Q: The target is MoaB, an archaeal molybdenum cofactor biosynthesis protein, and the binder is an 81-residue minibinder.

Target sequence: MKSETSKLHKQQSSDDIECGLITLSDSRKSEKLDLSGKYIAEEIESRYTLKSRKLIPDEPKDLTDAIDDMISEGIDVILTNGGTGLDERDITVETVEALFEKKIDGFGELFRAKSFEEIGSAALLSRATAGVYKKTIIFSMPGSPNAVKTALGLIIDELPHFVHHVKK

Starting design: SPAAAGAEGEPFTADDVQELRAHFRDFMRQYGLDDPELLEAYAAELEKLIGTKDYSAVYAVVMRAGADMEKRVKALREARQ

The predicted pose of the binder on its target:
Amino acid sequence: MKSETSKLHKQQSSDDIECGLITLSDSRKSEKLDLSGKYIAEEIESRYTLKSRKLIPDEPKDLTDAIDDMISEGIDVILTNGGTGLDERDITVETVEALFEKKIDGFGELFRAKSFEEIGSAALLSRATAGVYKKTIIFSMPGSPNAVKTALGLIIDELPHFVHHVKK
Amino acid sequence: SPAAAGAEGEPFTADDVQELRAHFRDFMRQYGLDDPELLEAYAAELEKLIGTKDYSAVYAVVMRAGADMEKRVKALREARQ
């Protein structure tokens, strides 16, 4: 499972990256069926440190509070999954983008380009975003297991490089 | 992975299947896929896992279901063009 990512792995001295994980879902009451969150947690812990993991409802205040708590814990990277659709209750993209001091437009662009290979023009509906807030980098992605696998494939090897630039 | 879990979890239940069925339905609604036979085929696979503590097996079914649904969504979009 790891051979292709290790072929592209960059040598970084900051493999002690501390990550936070937020799952947004109104329907999930526990981590038991948070299969996407489980996948992200396992991928992060194989290379870095998962310092905090939260399951919250699709509420803007709960999301901003969770983000602020994680920043206060010294977390370098926050990964959110869920709440990125177009339903009125899908508030993740609008919430985090209102926080961003700098937006990383390339993440959403590459995510949709990969999604186009998978679902064709339906990828127009696939929202993902990333940005910098209080020296912390935030990646927000859809909550399906296939979507989180796609998003992690774009970023997991590059996290130390991103943190290095954000913390400077 | 089962090795990373390290502990005995709660068994997978019929209520869990209903929750995953709703998630499949939400995906289909979001991307305009109307395929109840595909949904129920994967729900039936999940029903065979009721009682398991091996959530890696549940994850594998969900991943296959998602991939198949994505293929159907892509095919629908290509047929429209």
């Amino acid at each position: 499972m790891k051979s292709e990512t290790s072929k592209l792995h960059k040598q970084q001295s900051s493999d002690d990256i501390e990550c936070g994980l937020i799952t947004l879902s109104d329907s999930r009451k526990s981590e038991k069926l948070d299969l996407s969150g489980k996948y992200i947690a396992e991928e992060i812990e194989s290379r870095y440190t998962l310092k905090s993991r939260k399951l919250i409802p699709d509420e803007p205040k709960d999301l901003t509070d969770a983000i602020d708590d994680m920043i206060s814990e010294g977390i370098d990277v926050i990964l959110t999954n869920g709440g990125t659709g177009l339903d009125e209750r899908d508030i993740t993209v609008e919430t985090v983008e209102a926080l961003f001091e700098k937006k990383i437009d390339g993440f959403g662009e590459l995510f949709r380009a990969k999604s186009f290979e998978e679902i064709g023009s339906a990828a127009l509906l696939s929202r993902a975003t990333a940005g910098v807030y209080k020296k912390t980098i935030i990646f927000s992605m859809p909550g399906s297991p296939n979507a989180v696998k796609t998003a992690l494939g774009l970023i997991i090897d590059e996290l130390p490089h991103f943190v290095h630039h954000v913390k400077k | 992975s089962p090795a990373a879990a390290g502990a005995e979890g709660e068994p997978f239940t019929a209520d869990d299947v209903q929750e995953l069925r709703a998630h499949f339905r939400d995906f289909m609604r979001q991307y305009g896929l109307d395929d109840p036979e595909l949904l129920e085929a994967y729900a039936a696979e999940l029903e065979k896992l009721i009682g398991t503590k091996d959530y890696s097996a549940v994850y594998a079914v969900v991943m296959r279901a998602g991939a198949d649904m994505e293929k159907r969504v892509k095919a629908l979009r290509e047929a429209r063009q």

Where do they meet?

A: The site includes the target's Arg28, Lys32 and Leu33 in a loop, Leu35 and Tyr39 in a helix, and the stretches around Ile119 and Pro145. The binder faces it with its first and third helices and an N-terminal loop. All structures and binding effects here are computed and would need testing in the laboratory. Each design mutates the reference, meaning the best binder so far, and is compared with it.

Q: What does Met63Phe+Lys74Arg do in the third helix?

A: It ranks lower, so the starting design remains the reference. Met63 rests against the target's Pro145 and Asn146, while Lys74 hydrogen-bonds to the target's Glu117 backbone. The variant cannot be placed reliably, leaving its contacts unknown, and either mutation could be responsible.

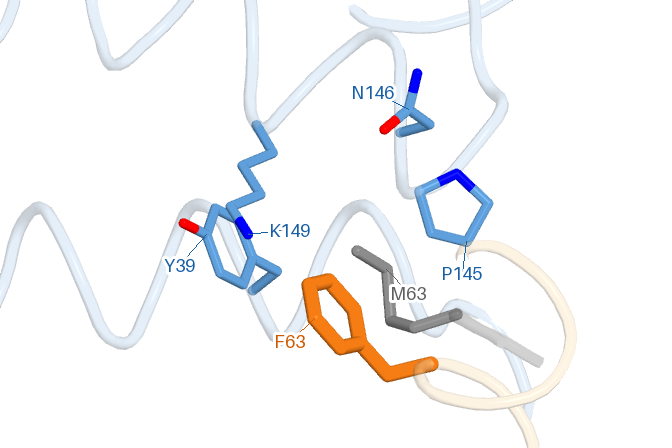
Met63Phe near the target's Tyr39, Pro145, Asn146 and Lys149, with the old side chain gray, the new one orange and target residues blue. Only one of the repeated predictions is pictured each time, with dashes for its possible hydrogen bonds; the text goes by what most predictions agree on, which may be fewer bonds.

Q: And Arg77Thr, further along that helix?

A: It ranks about level and is not kept. Arg77 lies against the target's Ala122, whereas the shorter threonine only grazes the stretch from Ile119 to Ala122. The arginine's contact seems to contribute little.

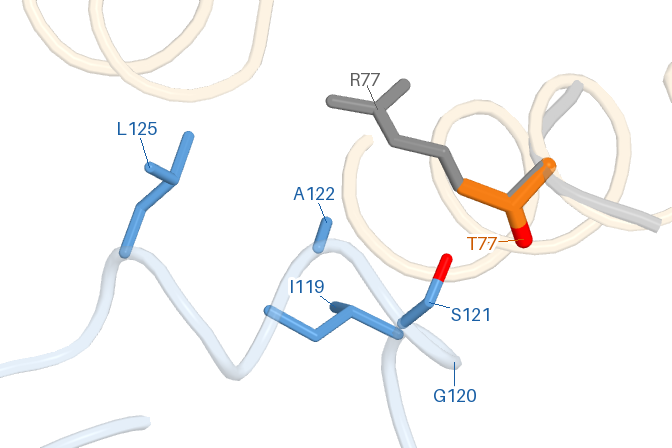
Arg77Thr beside the target's Ile119, Gly120, Ser121 and Ala122.

Q: How does Gly66Lys fare?

A: It comes out far behind in the prediction and is dropped. Gly66, in the third helix, just brushes the target's Asn146, and the lysine variant has no dependable binding arrangement. The helix may pass too close to the target here to admit a long, charged side chain.

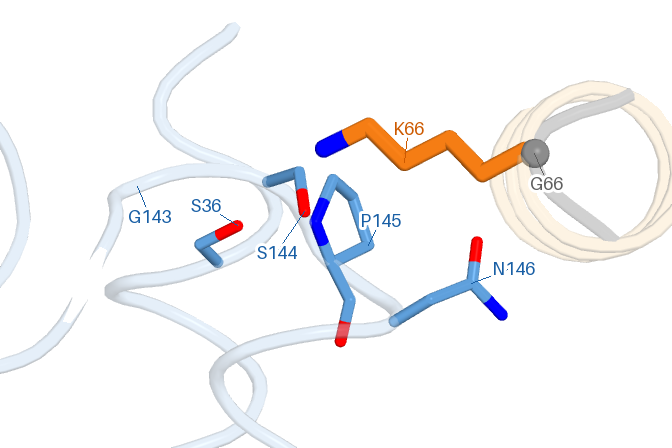
Gly66Lys laid onto the earlier design's pose, with the target's Ser36 and Gly143 through Asn146.

Q: What about Val62Phe, one turn earlier?

A: This is expected to be a stronger binder and becomes the reference. Valine contacts the target's Leu35 and Pro145; phenylalanine keeps both and reaches Ser36, probably filling this largely nonpolar space better. The binder's Leu20 also gains contact with the target's Leu35, and its Phe27 with Gly143 and Pro145. These gains seem to outweigh the loss of hydrogen bonds from the binder's Pro11 and Tyr31.

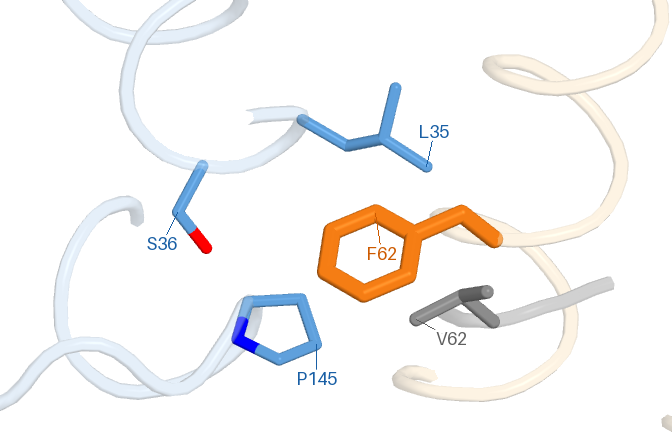
Val62Phe among the target's Leu35, Ser36 and Pro145.

Q: What happens with Ala4Ser+His23Glu?

A: It ranks much higher, and both mutations are carried forward. In the first helix, His23 hydrogen-bonds to the target's Ser27, while Glu23 instead forms a salt bridge with the target's Arg28. The binder's Glu19 now pairs with that arginine too. Loop position 4 has no lasting target contact either way, so charge pairing is the likelier explanation, though neither mutation is assessed alone.

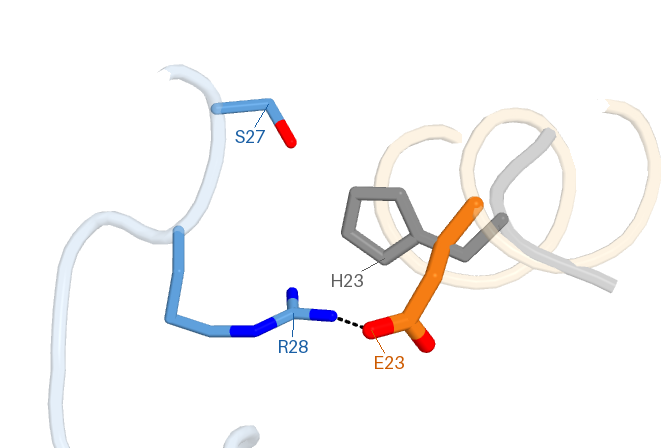
His23Glu with the target's Ser27 and Arg28.

Q: How does Met63Ser compare?

A: It is expected to be a much weaker binder, so methionine stays. In this reference, Met63 lies against the target's Tyr39 and Pro145. Serine gives up both for a hydrogen bond to the target's Lys149, and the binder's Tyr31 loses its hydrogen bond to the target's Ser144. An exposed polar contact probably cannot replace the lost nonpolar packing.

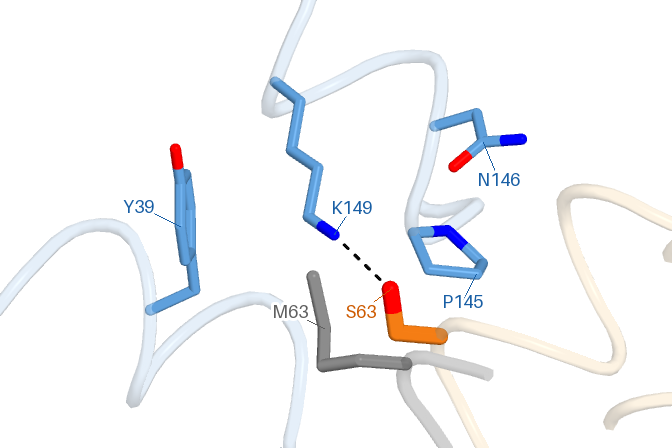
Met63Ser near the target's Tyr39, Pro145, Asn146 and Lys149.

Q: And Asp16Gln+Tyr31His, both in the first helix?

A: The pair ranks far lower and is discarded. Asp16 forms a salt bridge with the target's Lys32, while Tyr31 touches the target's Ile119 and hydrogen-bonds to Ser144. Glutamine removes the charge and histidine has less reach than tyrosine, so either could matter. The variant's placement is too uncertain to show new contacts.

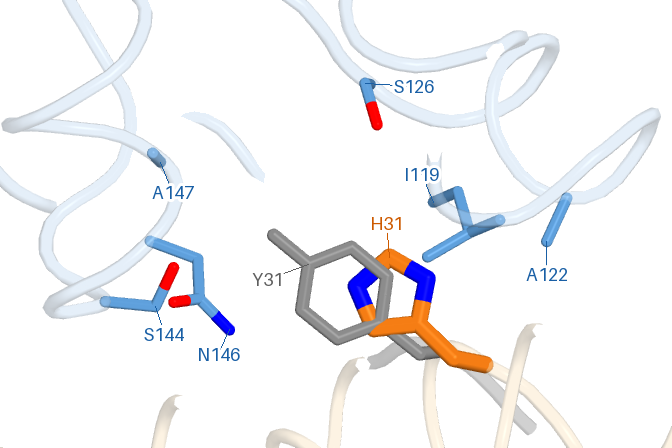
Tyr31His with the target's Ile119, Ala122, Ser126, Ser144 and Asn146.

Q: What does Met63Val do?

A: It falls far behind in the prediction, leaving the reference unchanged. Valine is nonpolar, yet it keeps no consistent target contact where methionine reaches the target's Tyr39 and Pro145. Together with the serine result, this suggests that the position needs length as well as nonpolar character.

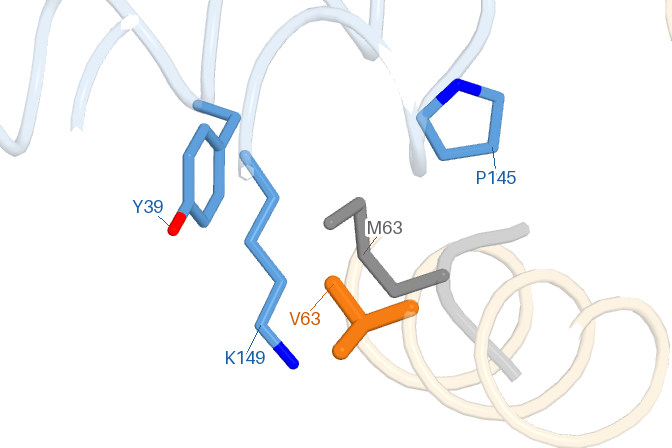
Met63Val near the target's Tyr39, Pro145 and Lys149.

Q: What about Tyr59Leu, in the same helix?

A: It comes out ahead in the prediction and becomes the reference. Leucine touches the same target residues as tyrosine: Leu35, Lys38 and Tyr39. Elsewhere, the binder's Val58 meets the target's Leu35, and its Pro11 regains a backbone hydrogen bond to the target's Lys32. The smaller side chain may let the binder settle better, although the local contacts alone do not explain the gain.

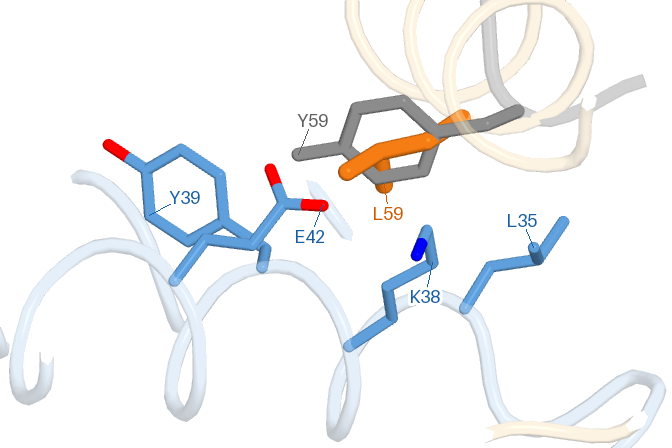
Tyr59Leu beside the target's Leu35, Lys38, Tyr39 and Glu42.

Q: How does Glu70Asp+Arg77Gln turn out?

A: It ranks about the same and is not adopted. Asp70 keeps contact with the target's Ile119 and Asn146 and adds a hydrogen bond to the latter, but like glutamate it leaves a negative charge near the target's Glu118. Gln77 only skims the target's Ala122 and its neighbours, again suggesting that Arg77 is dispensable.

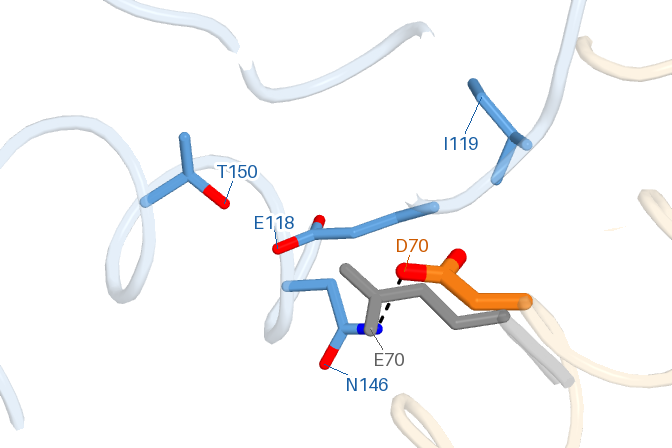
Glu70Asp with the target's Glu118, Ile119, Asn146 and Thr150.

Q: And Glu10Asp+Phe62Met?

A: The prediction is for a weaker binder, so neither is kept. In the loop, the shorter Asp10 loses the salt bridge that Glu10 makes with the target's Lys32. Met62 retains the target's Leu35 but loses Ser36 and Pro145, and the binder's Phe27 comes away from the target's Gly143 and Pro145. Both losses are plausible causes, and their shares cannot be separated.

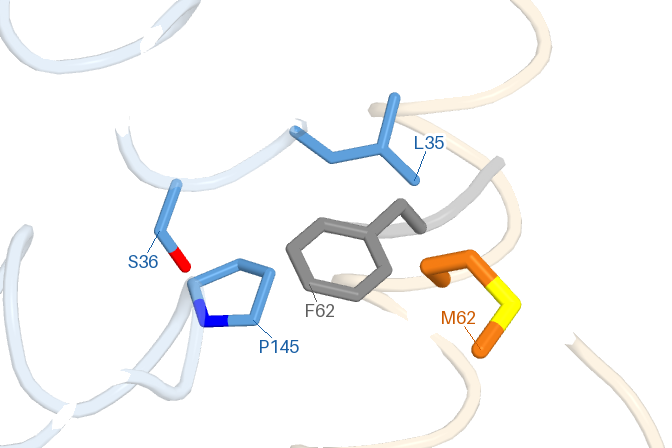
Phe62Met with the target's Leu35, Ser36 and Pro145.

Q: What comes of Ala3Arg+Glu23Phe?

A: It ranks lower, and the reference stands. Ala3, in the loop, touches the target's Leu50, whereas arginine finds no stable partner. Phe23 reaches the target's Pro145 but gives up the salt bridge to Arg28. This fits a preference for an acid at binder position 23, though the loop mutation may contribute.

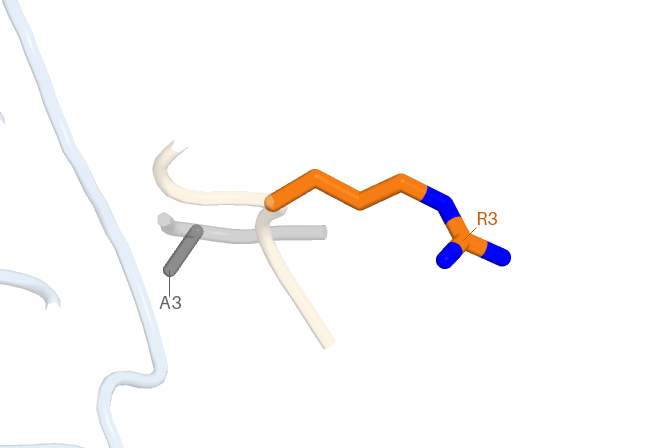
Ala3Arg with the old binder laid onto the new pose and no target residue close enough to draw.

Q: How about Pro11Met+Glu19Met?

A: The ranking hardly moves, and the pair is set aside. Met11 keeps proline's hydrogen bond to the target's Lys32, which uses the loop's backbone. Met19 still touches the target's Leu33 but cannot form glutamate's salt bridge with Arg28. That bridge may be expendable while the binder's Glu23 supplies one.

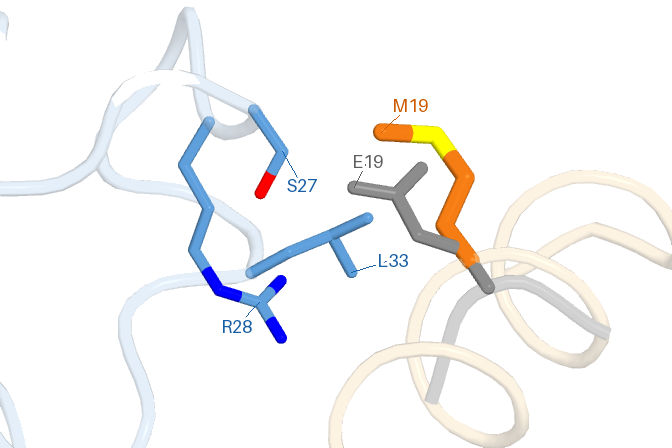
Glu19Met near the target's Ser27, Arg28 and Leu33.

Q: What does Met69Ser+Glu70Tyr do in the third helix?

A: It comes out even in the prediction and is not retained. Either residue at position 69 only grazes the target's Asn146. Tyr70 meets the target's Glu118, Ile119 and Asn146 as glutamate does, without the like-charge pairing. However, the binder's Tyr31 loses contact with the target's Ser144 and Asn146, which may cancel any benefit.

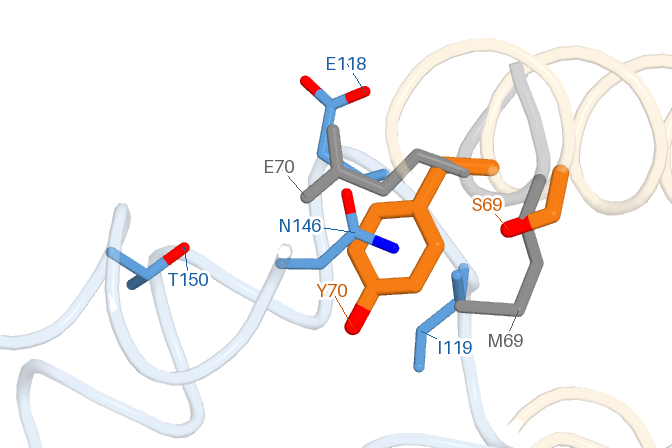
Glu70Tyr and Met69Ser, with the target's Glu118, Ile119, Asn146 and Thr150.

Q: And Ser4Arg?

A: Predicted binding is essentially unchanged, so serine stays. Neither side chain holds a contact with the target from this loop position, which probably explains why the added size and charge matter so little.

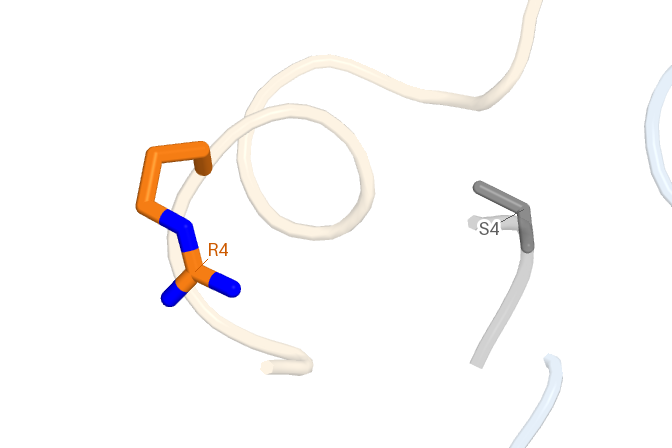
Ser4Arg with the old binder laid onto the new pose and no target residue within drawing range.

Q: How does Val58Ala fare?

A: It ranks alongside the reference without replacing it. Alanine still reaches the target's Leu35 from the third helix, so valine's extra bulk appears unnecessary. The binder's Pro11 loses its backbone hydrogen bond to the target's Lys32 at no evident cost.

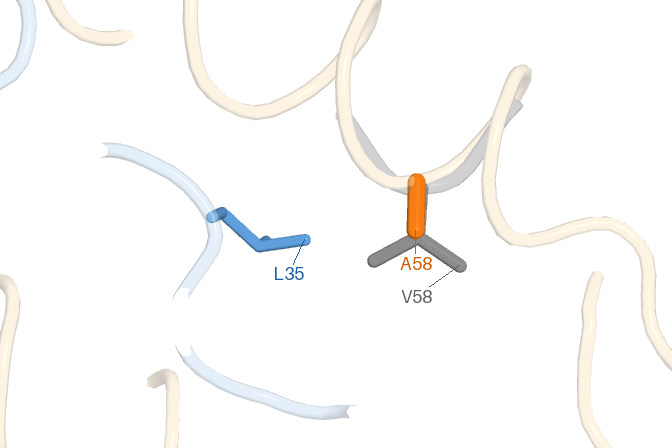
Val58Ala beside the target's Leu35.

Q: What about Phe27Tyr, in the first helix?

A: It is expected to bind about as well, and phenylalanine is kept. Both rings lie against the target's Gly143, Ser144 and Pro145. Tyrosine adds a hydrogen bond to the backbone of Gly143, perhaps only repaying the cost of taking its hydroxyl out of water.

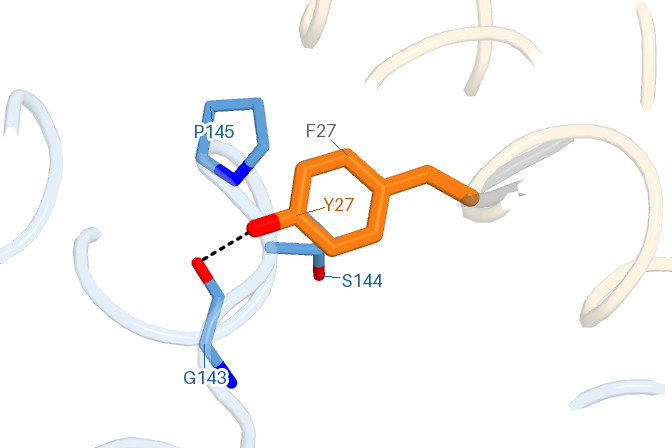
Phe27Tyr against the target's Gly143, Ser144 and Pro145.

Q: Which design is best overall?

A: The one carrying Ala4Ser+His23Glu+Tyr59Leu+Val62Phe. It ranks far above the start, and its interface is predicted with confidence.

Final design: SPASAGAEGEPFTADDVQELRAEFRDFMRQYGLDDPELLEAYAAELEKLIGTKDYSAVLAVFMRAGADMEKRVKALREARQ

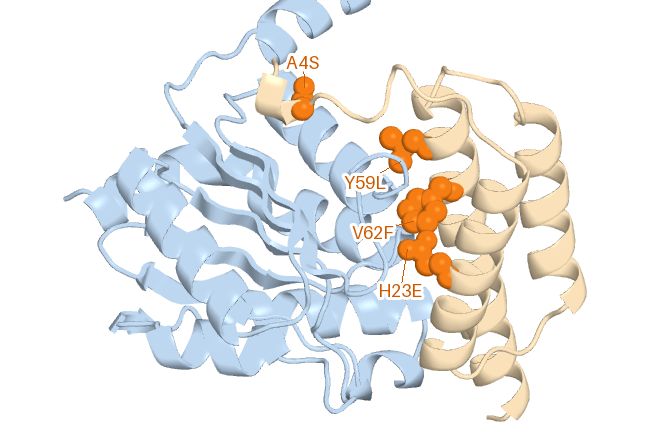
The whole final complex, with the target pale blue, the binder pale orange and side chains that differ from the start as orange spheres.

Q: What does this target want from a binder?

A: The predictions favor a well-fitted nonpolar centre over the target's Leu35, Tyr39 and Pro145. On the binder, that means phenylalanine at 62, a long, flexible methionine at 63, leucine rather than tyrosine at 59, and an aromatic ring at 27.

Around that centre, they favor acids facing the target's basic loop residues: Glu23 for Arg28, and Glu10 and Asp16 for Lys32. The binder's Tyr31, reaching the target's Ile119 and Ser144, also looks worth keeping. Support for these four is less direct, since each changes only alongside another mutation.

The predictions argue against short side chains at binder position 63 and against lysine in place of Gly66. Binder positions 4, 11, 19, 58, 69, 70 and 77 tolerate the substitutions tried, and an added hydrogen bond alone does not reliably improve predicted binding.